# Reading a minibinder's interface with a cyanobacterial DUF86 protein

The starting design is a 68-residue minibinder that lays two helices against a largely helical target, a DUF86 domain-containing protein from Cyanophyceae.

Target sequence: MTKISRLQITRKLRAMMSYINELEAFEDLTLDEYLRNFREQLVVERLIELIIQASLDITRFLLKNIHQTSPKENATVFLVAGQYGLITAEVATNLAEFGKFRNVLAHMYEEIDPVVVFGAIRETLDIYPIYARQIKEYVDSLDLENDNNESFK

Starting binder sequence: MTKEEKLIKAFIRFMANFFNEYVEFIELLAELADDGTPEDVRELVEHFLDEVRDLAEEYFENMKKILQ

The two are predicted to dock like this:
């Protein structure tokens, strides 16, 4: 993997972890508090969207550059990543649902259910640190193997 | 949301995402100034242009949905 590709992935992972840290501020909200505060709803919705998008960007980048595949559907991106071992099958299955959820957050404003988004706060905080660790381990494993198999473009 | 409000939200989202990509591009370019090769610069530029194109296509699709 090239130096610039590693830098880009590292920066995307840092951005994702920063968004996760921001989302942690909302971890202790009650549902009633959340439903009464439209500004918090918008912030949480955007943070979750940014986290999911960062994971899609990283995963698409790796699939394209390492495995020469570019799945079009968000859910398929994560499922194929599980098949190629970027992430475990369990993480892939869970993230496929987040891929579908991202489309609702980004495009389908009338269909955003704040109760569903509130429930997603904990789910996001549980799974995305695991995703980040699995991606970092996968990328580190590629650098060790590629010391002996150089290709140039 | 009204059509106008949806259009404004879509534009603001596009601009925020574009500025994030632009800032990242500039910061990575500055890191290459010390030890980057011409190929590193080419790869970075091509990636940035791909990301901007993807953002523009998403914005266009959002506008198309809103105006239909």
């Amino acid at each position: 993997m090239t130096k610039i590709s590693r830098l880009q992935i590292t920066r995307k992972l840092r951005a994702m972890m920063s968004y996760i840290n921001e989302l942690e501020a909302f971890e202790d909200l009650t549902l009633d508090e959340y439903l009464r505060n439209f500004r918090e709803q918008l912030v949480v919705e955007r943070l979750i969207e940014l986290i999911i998008q960062a994971s899609l960007d990283i995963t698409r980048f790796l699939l394209k550059n390492i495995h020469q595949t570019s799945p079009k559907e968000n859910a398929t991106v994560f499922l194929v990543a599980g098949q190629y071992g970027l992430i475990t099958a369990e993480v892939a299955t869970n993230l496929a649902e987040f891929g579908k959820f991202r489309n609702v957050l980004a495009h389908m404003y009338e269909e955003i259910d704040p109760v569903v988004v509130f429930g997603a706060i904990r789910e996001t905080l549980d799974i995305y640190p695991i995703y980040a660790r699995q991606i970092k381990e996968y990328v580190d494993s590629l650098d060790l193997e590629n010391d002996n198999n150089e290709s140039f473009k | 949301m009204t059509k106008e409000e949806k259009l404004i939200k879509a534009f603001i989202r596009f601009m925020a995402n574009f500025f994030n990509e632009y800032v990242e591009f500039i910061e990575l370019l500055a890191e290459l100034a010390d030890d980057g090769t011409p190929e590193d610069v080419r790869e970075l530029v091509e990636h940035f242009l791909d990301e901007v194109r993807d953002l523009a296509e998403e914005y266009f699709e959002n506008m198309k949905k809103i105006l239909q």

The structures and outcomes described here are computed predictions, and none has been checked by measurement.

On the binder's first helix, Leu28 rests against target Ile4, Leu7 and Arg11, and nearby glutamates pair with target Arg11 and Lys12. The second helix runs from the target's N-terminus, past its Phe61, to its Arg102 and His107. Each mutant of the binder is compared with the incumbent, the best design so far.

## Asn17→Asp

What happens when this first-helix amide becomes an acid? The mutant is a better predicted binder and becomes the incumbent. Asn17 hydrogen-bonded to target Arg46, whereas Asp17 forms a salt bridge, probably helping by adding charge attraction at almost the same size. The pose also shifts, trading binder contacts with target Tyr109 and Glu110 for packing on Met108 and Arg46.

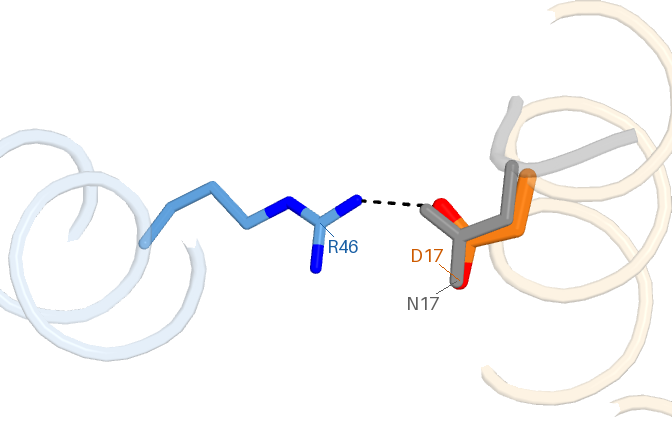
Asn17→Asp beside target Arg46, with the old side chain gray, the new one orange and target residues blue. In every panel, a dashed line is a polar contact in that particular model; some don't hold up in repeat predictions, and the text doesn't count them.

## Glu51→Ile

And if a second-helix acid becomes a hydrocarbon? The modelled interaction gets stronger, and Ile51 is kept. Glu51 sat close to target Asp57, negative against negative. Isoleucine makes no lasting target contact here, so the gain likely comes from removing repulsion.

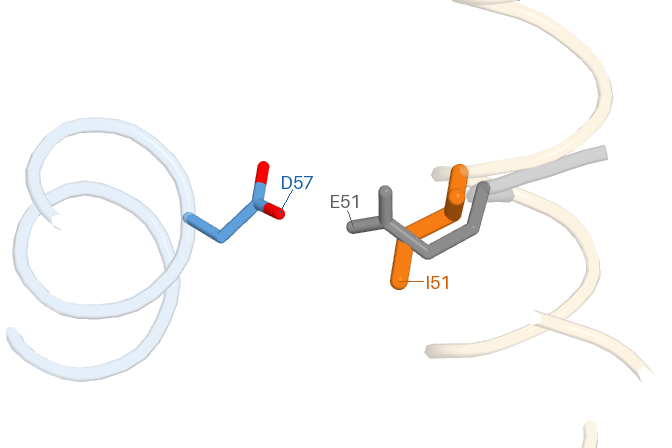
Glu51→Ile near target Asp57.

## Lys65→Gln

Does the charge near the binder's C-terminus matter? The mutant is about as likely to bind, by the model, and the incumbent stays. Both side chains lie against target Tyr109, suggesting that this contact needs no positive charge. Binder Ile66 loses its packing on target Met108 without evident cost.

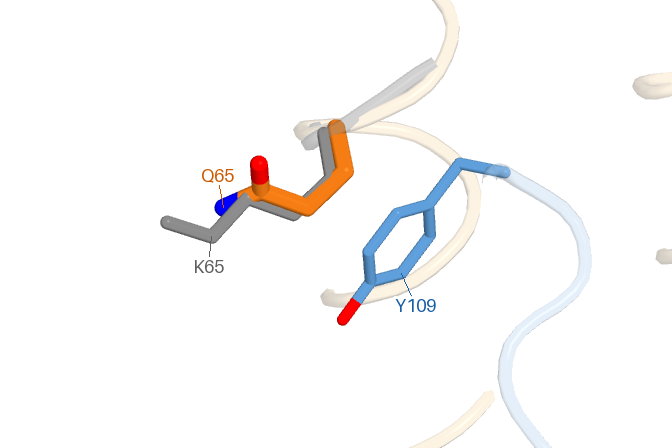
Lys65→Gln beside target Tyr109.

## Leu28→Arg

How does arginine fare at this first-helix position? The mutant is far less likely to bind, by the model, and is dropped. Leu28 nestled among target Ile4, Leu7, Gln8 and Arg11; with Arg28, the model cannot place the binder reliably. A positive charge plausibly suits neither the greasy side chains nor the target's own arginine.

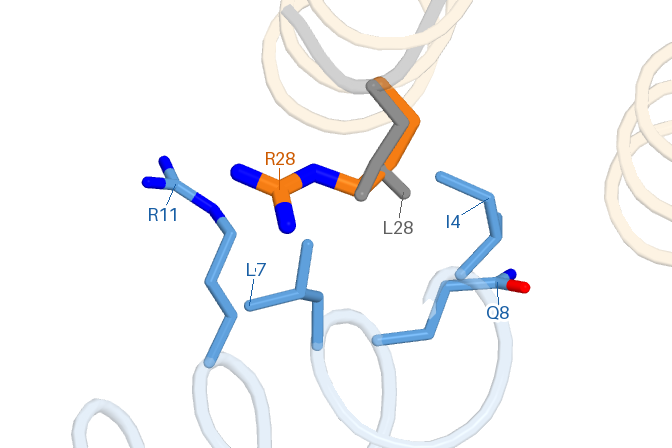
Leu28→Arg with target Ile4, Leu7, Gln8 and Arg11.

## Arg13→Leu/Leu28→Phe/Glu31→Ser

What do these first-helix mutations do together? They make a much poorer predicted binder, and the incumbent stands. Leu13 still touches target Met108 but gives up arginine's salt bridge to target Glu49 and its packing on Arg46. Ser31 loses glutamate's contact with target Leu7. Phe28 meets the same partners as leucine, though a rigid ring may fit them differently. The blame cannot be divided.

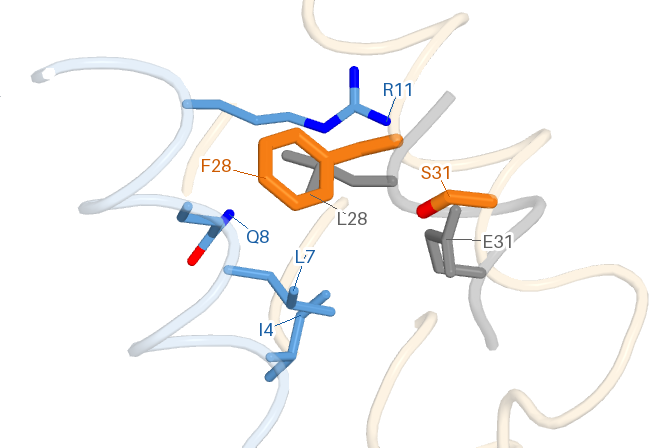
Leu28→Phe and Glu31→Ser with target Ile4, Leu7, Gln8 and Arg11.

## His47→Thr/Lys65→Leu/Ile66→Val

What about changing the middle and end of the second helix? The modelled interaction gets weaker, so none of this is kept. Thr47 preserves the contact with target Phe61, and Leu65 the one with Tyr109. However, the shorter Val66 only grazes target Tyr109, where isoleucine packed against both it and Met108. Binder Asn62 also loses its hydrogen bond to the backbone of target Ala106. A looser hold around that loop may explain the decline.

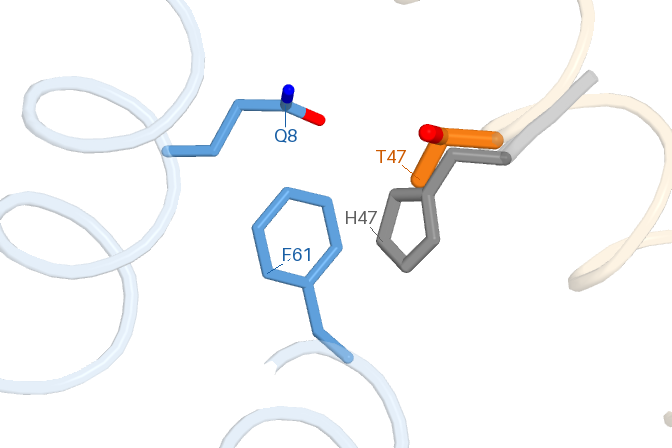
His47→Thr with target Gln8 and Phe61.

## Leu32→Met/Asn62→Glu

How does a methionine on the first helix combine with an acid on the second? The result is a far poorer predicted binder and is set aside. Met32 touches target Ile4 as leucine did. Asn62 hydrogen-bonded to the backbone of target Ala106 and Met108, while Glu62 turns to His107, and several binder contacts with Met108 disappear. An amide can donate hydrogen bonds and a carboxylate cannot, which makes position 62 the likelier cause, though it is not isolated.

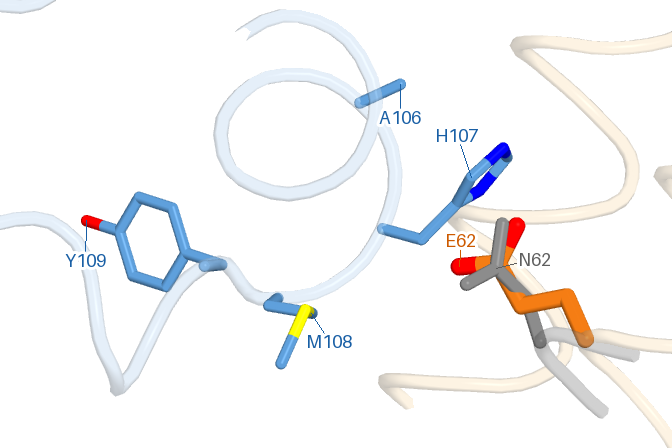
Asn62→Glu with target Ala106, His107, Met108 and Tyr109.

## Arg13→Glu

What follows from reversing this first-helix charge? The mutant is much less likely to bind, by the model, and Arg13 stays. Arginine paired with target Glu49 and packed on Arg46 and Met108, despite sharing Arg46's charge. With glutamate, no dependable pose emerges. Replacing attraction to target Glu49 with repulsion may be too costly in this particular background.

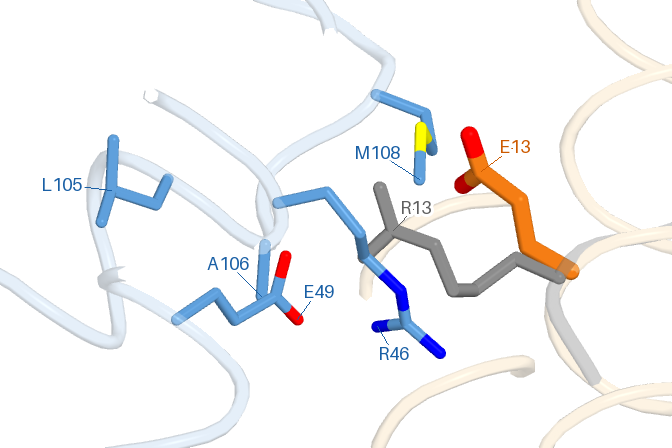
Arg13→Glu, with the mutant laid onto the earlier design's pose, near target Arg46, Glu49, Leu105, Ala106 and Met108.

## Glu24→Tyr/Leu32→Tyr

How does the first helix take a pair of tyrosines? The mutant is a poorer predicted binder and is not retained. Glu24 formed a salt bridge with target Arg11, whereas Tyr24 merely brushes Arg11 and Ala15. Tyr32 still meets target Ile4, but binder Leu28 no longer does. Binder Glu31 picks up a salt bridge to target Arg11, apparently without making up the difference.

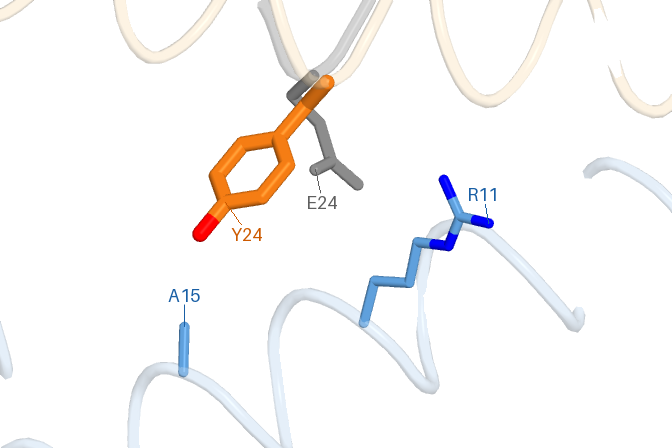
Glu24→Tyr near target Arg11 and Ala15.

## Lys6→Phe/Arg13→Phe/Glu58→Ala/Asn62→Thr

What if both helices change where they face the target's Met108 region? The modelled interaction gets far weaker, and the incumbent remains. The binder has no trustworthy placement, so only the former contacts can guide us. Lys6 contributed little contact, but Arg13 paired with target Glu49, Glu58 paired with target Arg102, and Asn62 held the loop backbone. Disturbing these together probably removes too much support.

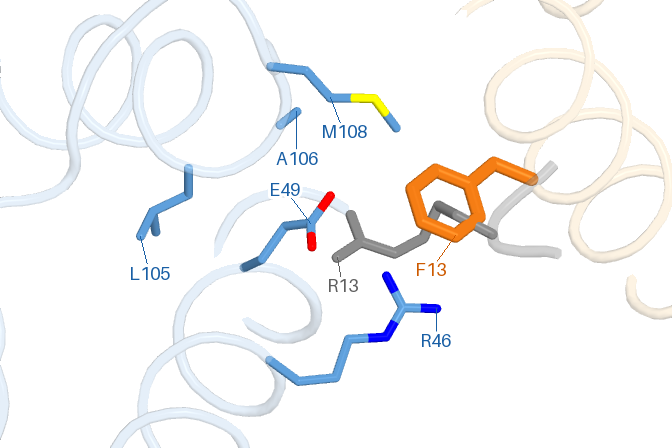
Arg13→Phe with target Arg46, Glu49, Leu105, Ala106 and Met108.

## Leu32→Ala/Asp54→Arg

What comes of shrinking one side chain and reversing another's charge? The mutant is more likely to bind, by the model, and takes over as incumbent. On the second helix, Asp54 had no steady partner. Arg54 reaches target Gln53 and forms a salt bridge with Asp57, although it also approaches Arg102. Ala32 still touches target Ile4, now joined by binder Leu44 in place of Leu28, and binder Asp40 hydrogen-bonds to target Thr2. Either the charge pair or this repacking could account for the gain.

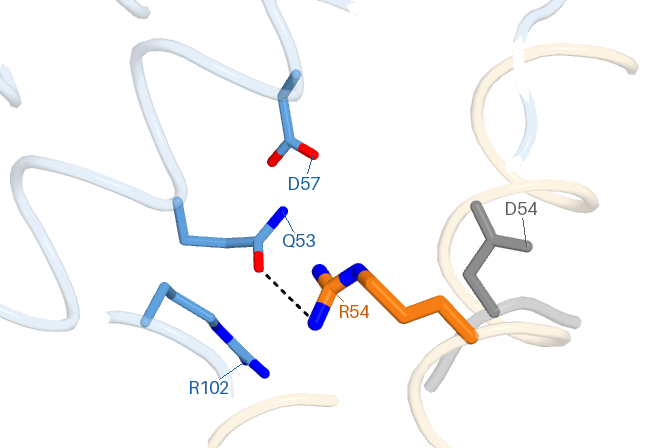
Asp54→Arg with target Gln53, Asp57 and Arg102.

## Ala32→Leu/Glu61→Ala

Suppose leucine returns at 32 while a second-helix glutamate is trimmed? The modelled interaction gets much weaker, and both mutations are discarded. Glu61 only skimmed target Tyr109, and alanine has no steady contact. Leu32 touches target Ile4 and binder Leu28 regains it, but the recent contacts of binder Asp40 with Thr2 and Leu44 with Ile4 vanish. This hints that a small residue suits position 32, although Ala61 may share the responsibility.

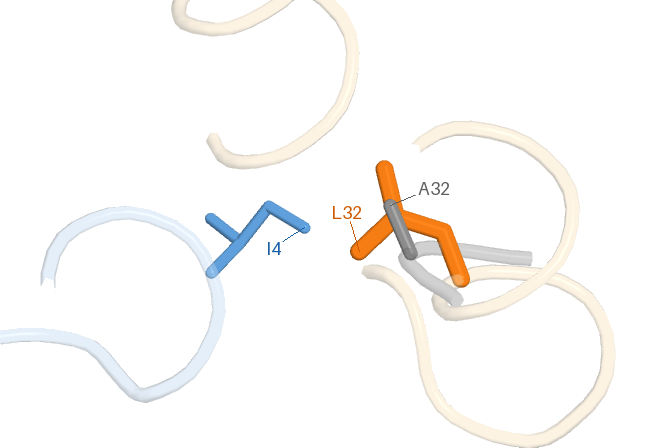
Ala32→Leu beside target Ile4.

## Phe18→Tyr/Leu28→Ile/His47→Asn

Where do two conservative first-helix swaps and a second-helix amide lead? To a better predicted binder, which becomes the incumbent. Neither residue at 18 holds a target contact, and Ile28 keeps leucine's packing on target Leu7, Gln8 and Arg11. His47 lay against target Asp57 and Phe61; Asn47 keeps Phe61 and hydrogen-bonds to Gln8, which binder Leu44 now touches instead of Ile4. Closer engagement of target Gln8 is a plausible reason, but no mutation is tested alone.

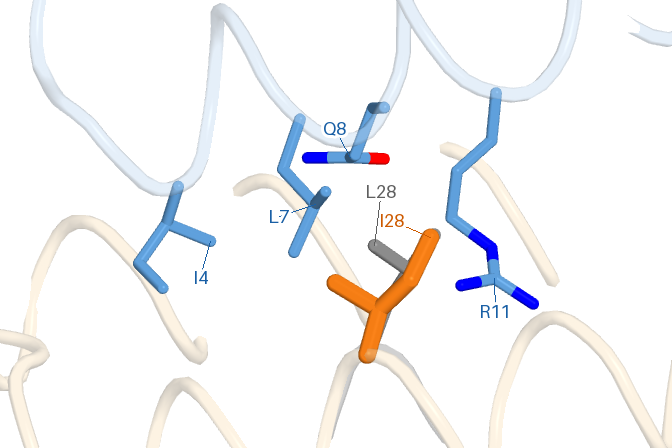
Leu28→Ile with target Ile4, Leu7, Gln8 and Arg11.

## Arg13→Glu/Asp35→Ser/Glu46→Asp/Arg53→Ser

How does the charge reversal at 13 behave in new company? The modelled interaction gets stronger, and all four mutations are carried forward. Glu13 packs on target Arg46 but loses the Met108 contact and sits near the like-charged Glu49. Ser35 gives up a salt bridge to target Lys3, which binder Glu31 takes over. Asp46 forms a salt bridge with target Lys64, which glutamate hardly reached, and binder Glu43 gains a hydrogen bond to target Gln8. Position 53 has no steady contact either way.

Alone, in an earlier incumbent, Arg13→Glu made a far poorer predicted binder. Its effect therefore seems to depend on the surrounding sequence, and it may simply be tolerated here.

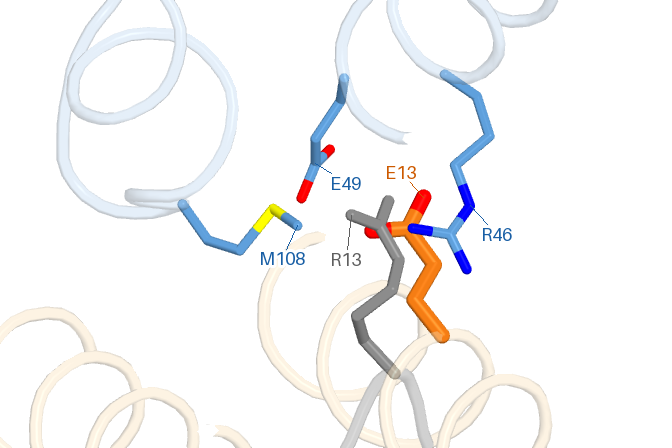
Arg13→Glu with target Arg46, Glu49 and Met108.

## Ile28→Thr/Glu43→Lys

What about a hydroxyl on the first helix and a positive charge on the second? The mutant is far less likely to bind, by the model, and the incumbent holds. Thr28 hydrogen-bonds to target Arg11 but loses Leu7. Glu43 hydrogen-bonded to target Ser5 and Gln8 and packed on Phe61 and Asn65, of which Lys43 retains only Asn65. Salt bridges to target Arg11 and Lys3 also go, while one to Lys12 appears. Both mutations plausibly loosen the grip on the target's first helix.

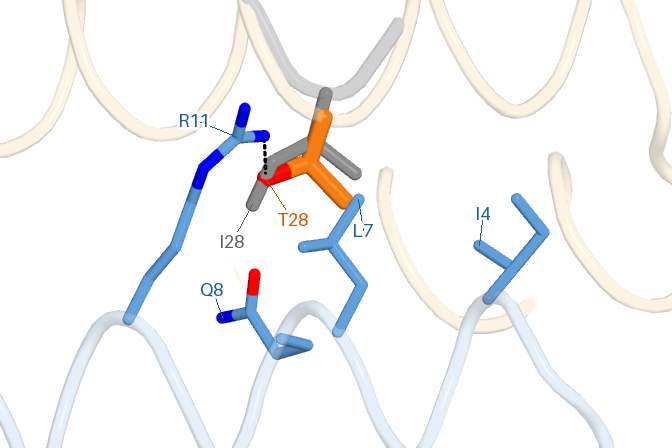
Ile28→Thr with target Ile4, Leu7, Gln8 and Arg11.

## Lys6→Val/Ser35→Thr/Glu43→Ala/Arg54→Met

And if three charged residues become nonpolar while a serine gains a methyl group? This is a much poorer predicted binder and is not adopted. Val6 gains packing on target Met108, Thr35 remains peripheral, and Met54 lies on target Arg60 without arginine's like charge. Ala43, however, loses the hydrogen bonds to target Ser5 and Gln8, and binder Asn47 also lets go of Gln8. Together with the preceding mutant, this points to Glu43, though neither isolates it.

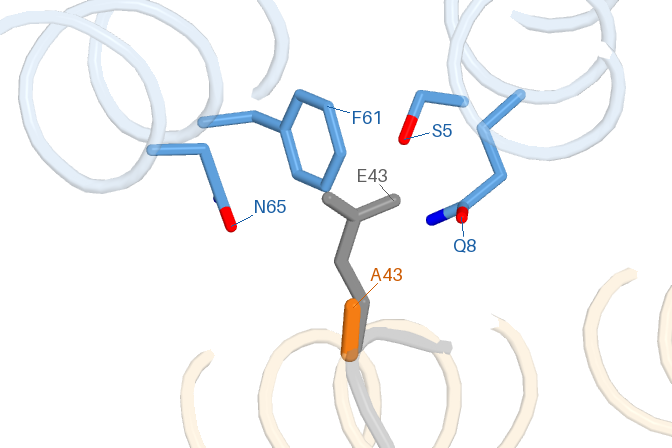
Glu43→Ala with target Ser5, Gln8, Phe61 and Asn65.

## What this target wants from a binder

The best design is the incumbent produced by Arg13→Glu/Asp35→Ser/Glu46→Asp/Arg53→Ser. It also carries Asp17, Tyr18, Ile28, Ala32, Asn47, Ile51 and Arg54. It is a far better predicted binder than the start, with a confidently modelled interface.

Final binder sequence: MTKEEKLIKAFIEFMADYFNEYVEFIEILAEAADSGTPEDVRELVDNFLDIVSRLAEEYFENMKKILQ

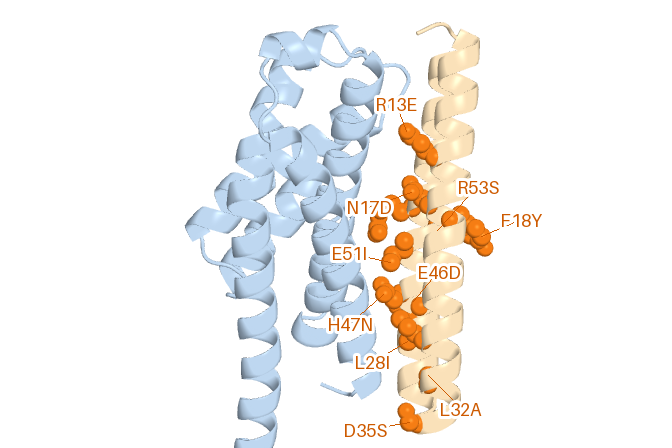
The whole final complex, with the target pale blue, the binder pale orange and side chains that differ from the start as orange spheres.

The predictions favor acids facing the target's basic residues: binder Asp17 for Arg46, Glu21 for Lys12, Glu24 and Glu27 for Arg11, Glu31 for Lys3, Asp46 for Lys64 and Glu58 for Arg102. Of these, only Asp17 was tested alone. They also favor leucine or isoleucine at binder position 28, against target Leu7, Gln8 and Arg11, and perhaps a small residue at 32 beside target Ile4.

On the second helix, they favor hydrogen bonding from binder Glu43 and Asn47 around target Gln8, and from Asn62 to the loop backbone at target Ala106 and Met108. Binder Ile66 packs on the same loop.

The predictions argue against arginine at 28, glutamate at 51 near target Asp57 and, less directly, replacing Glu43 or Asn62. At position 13, the charge that suits depends on the rest of the binder.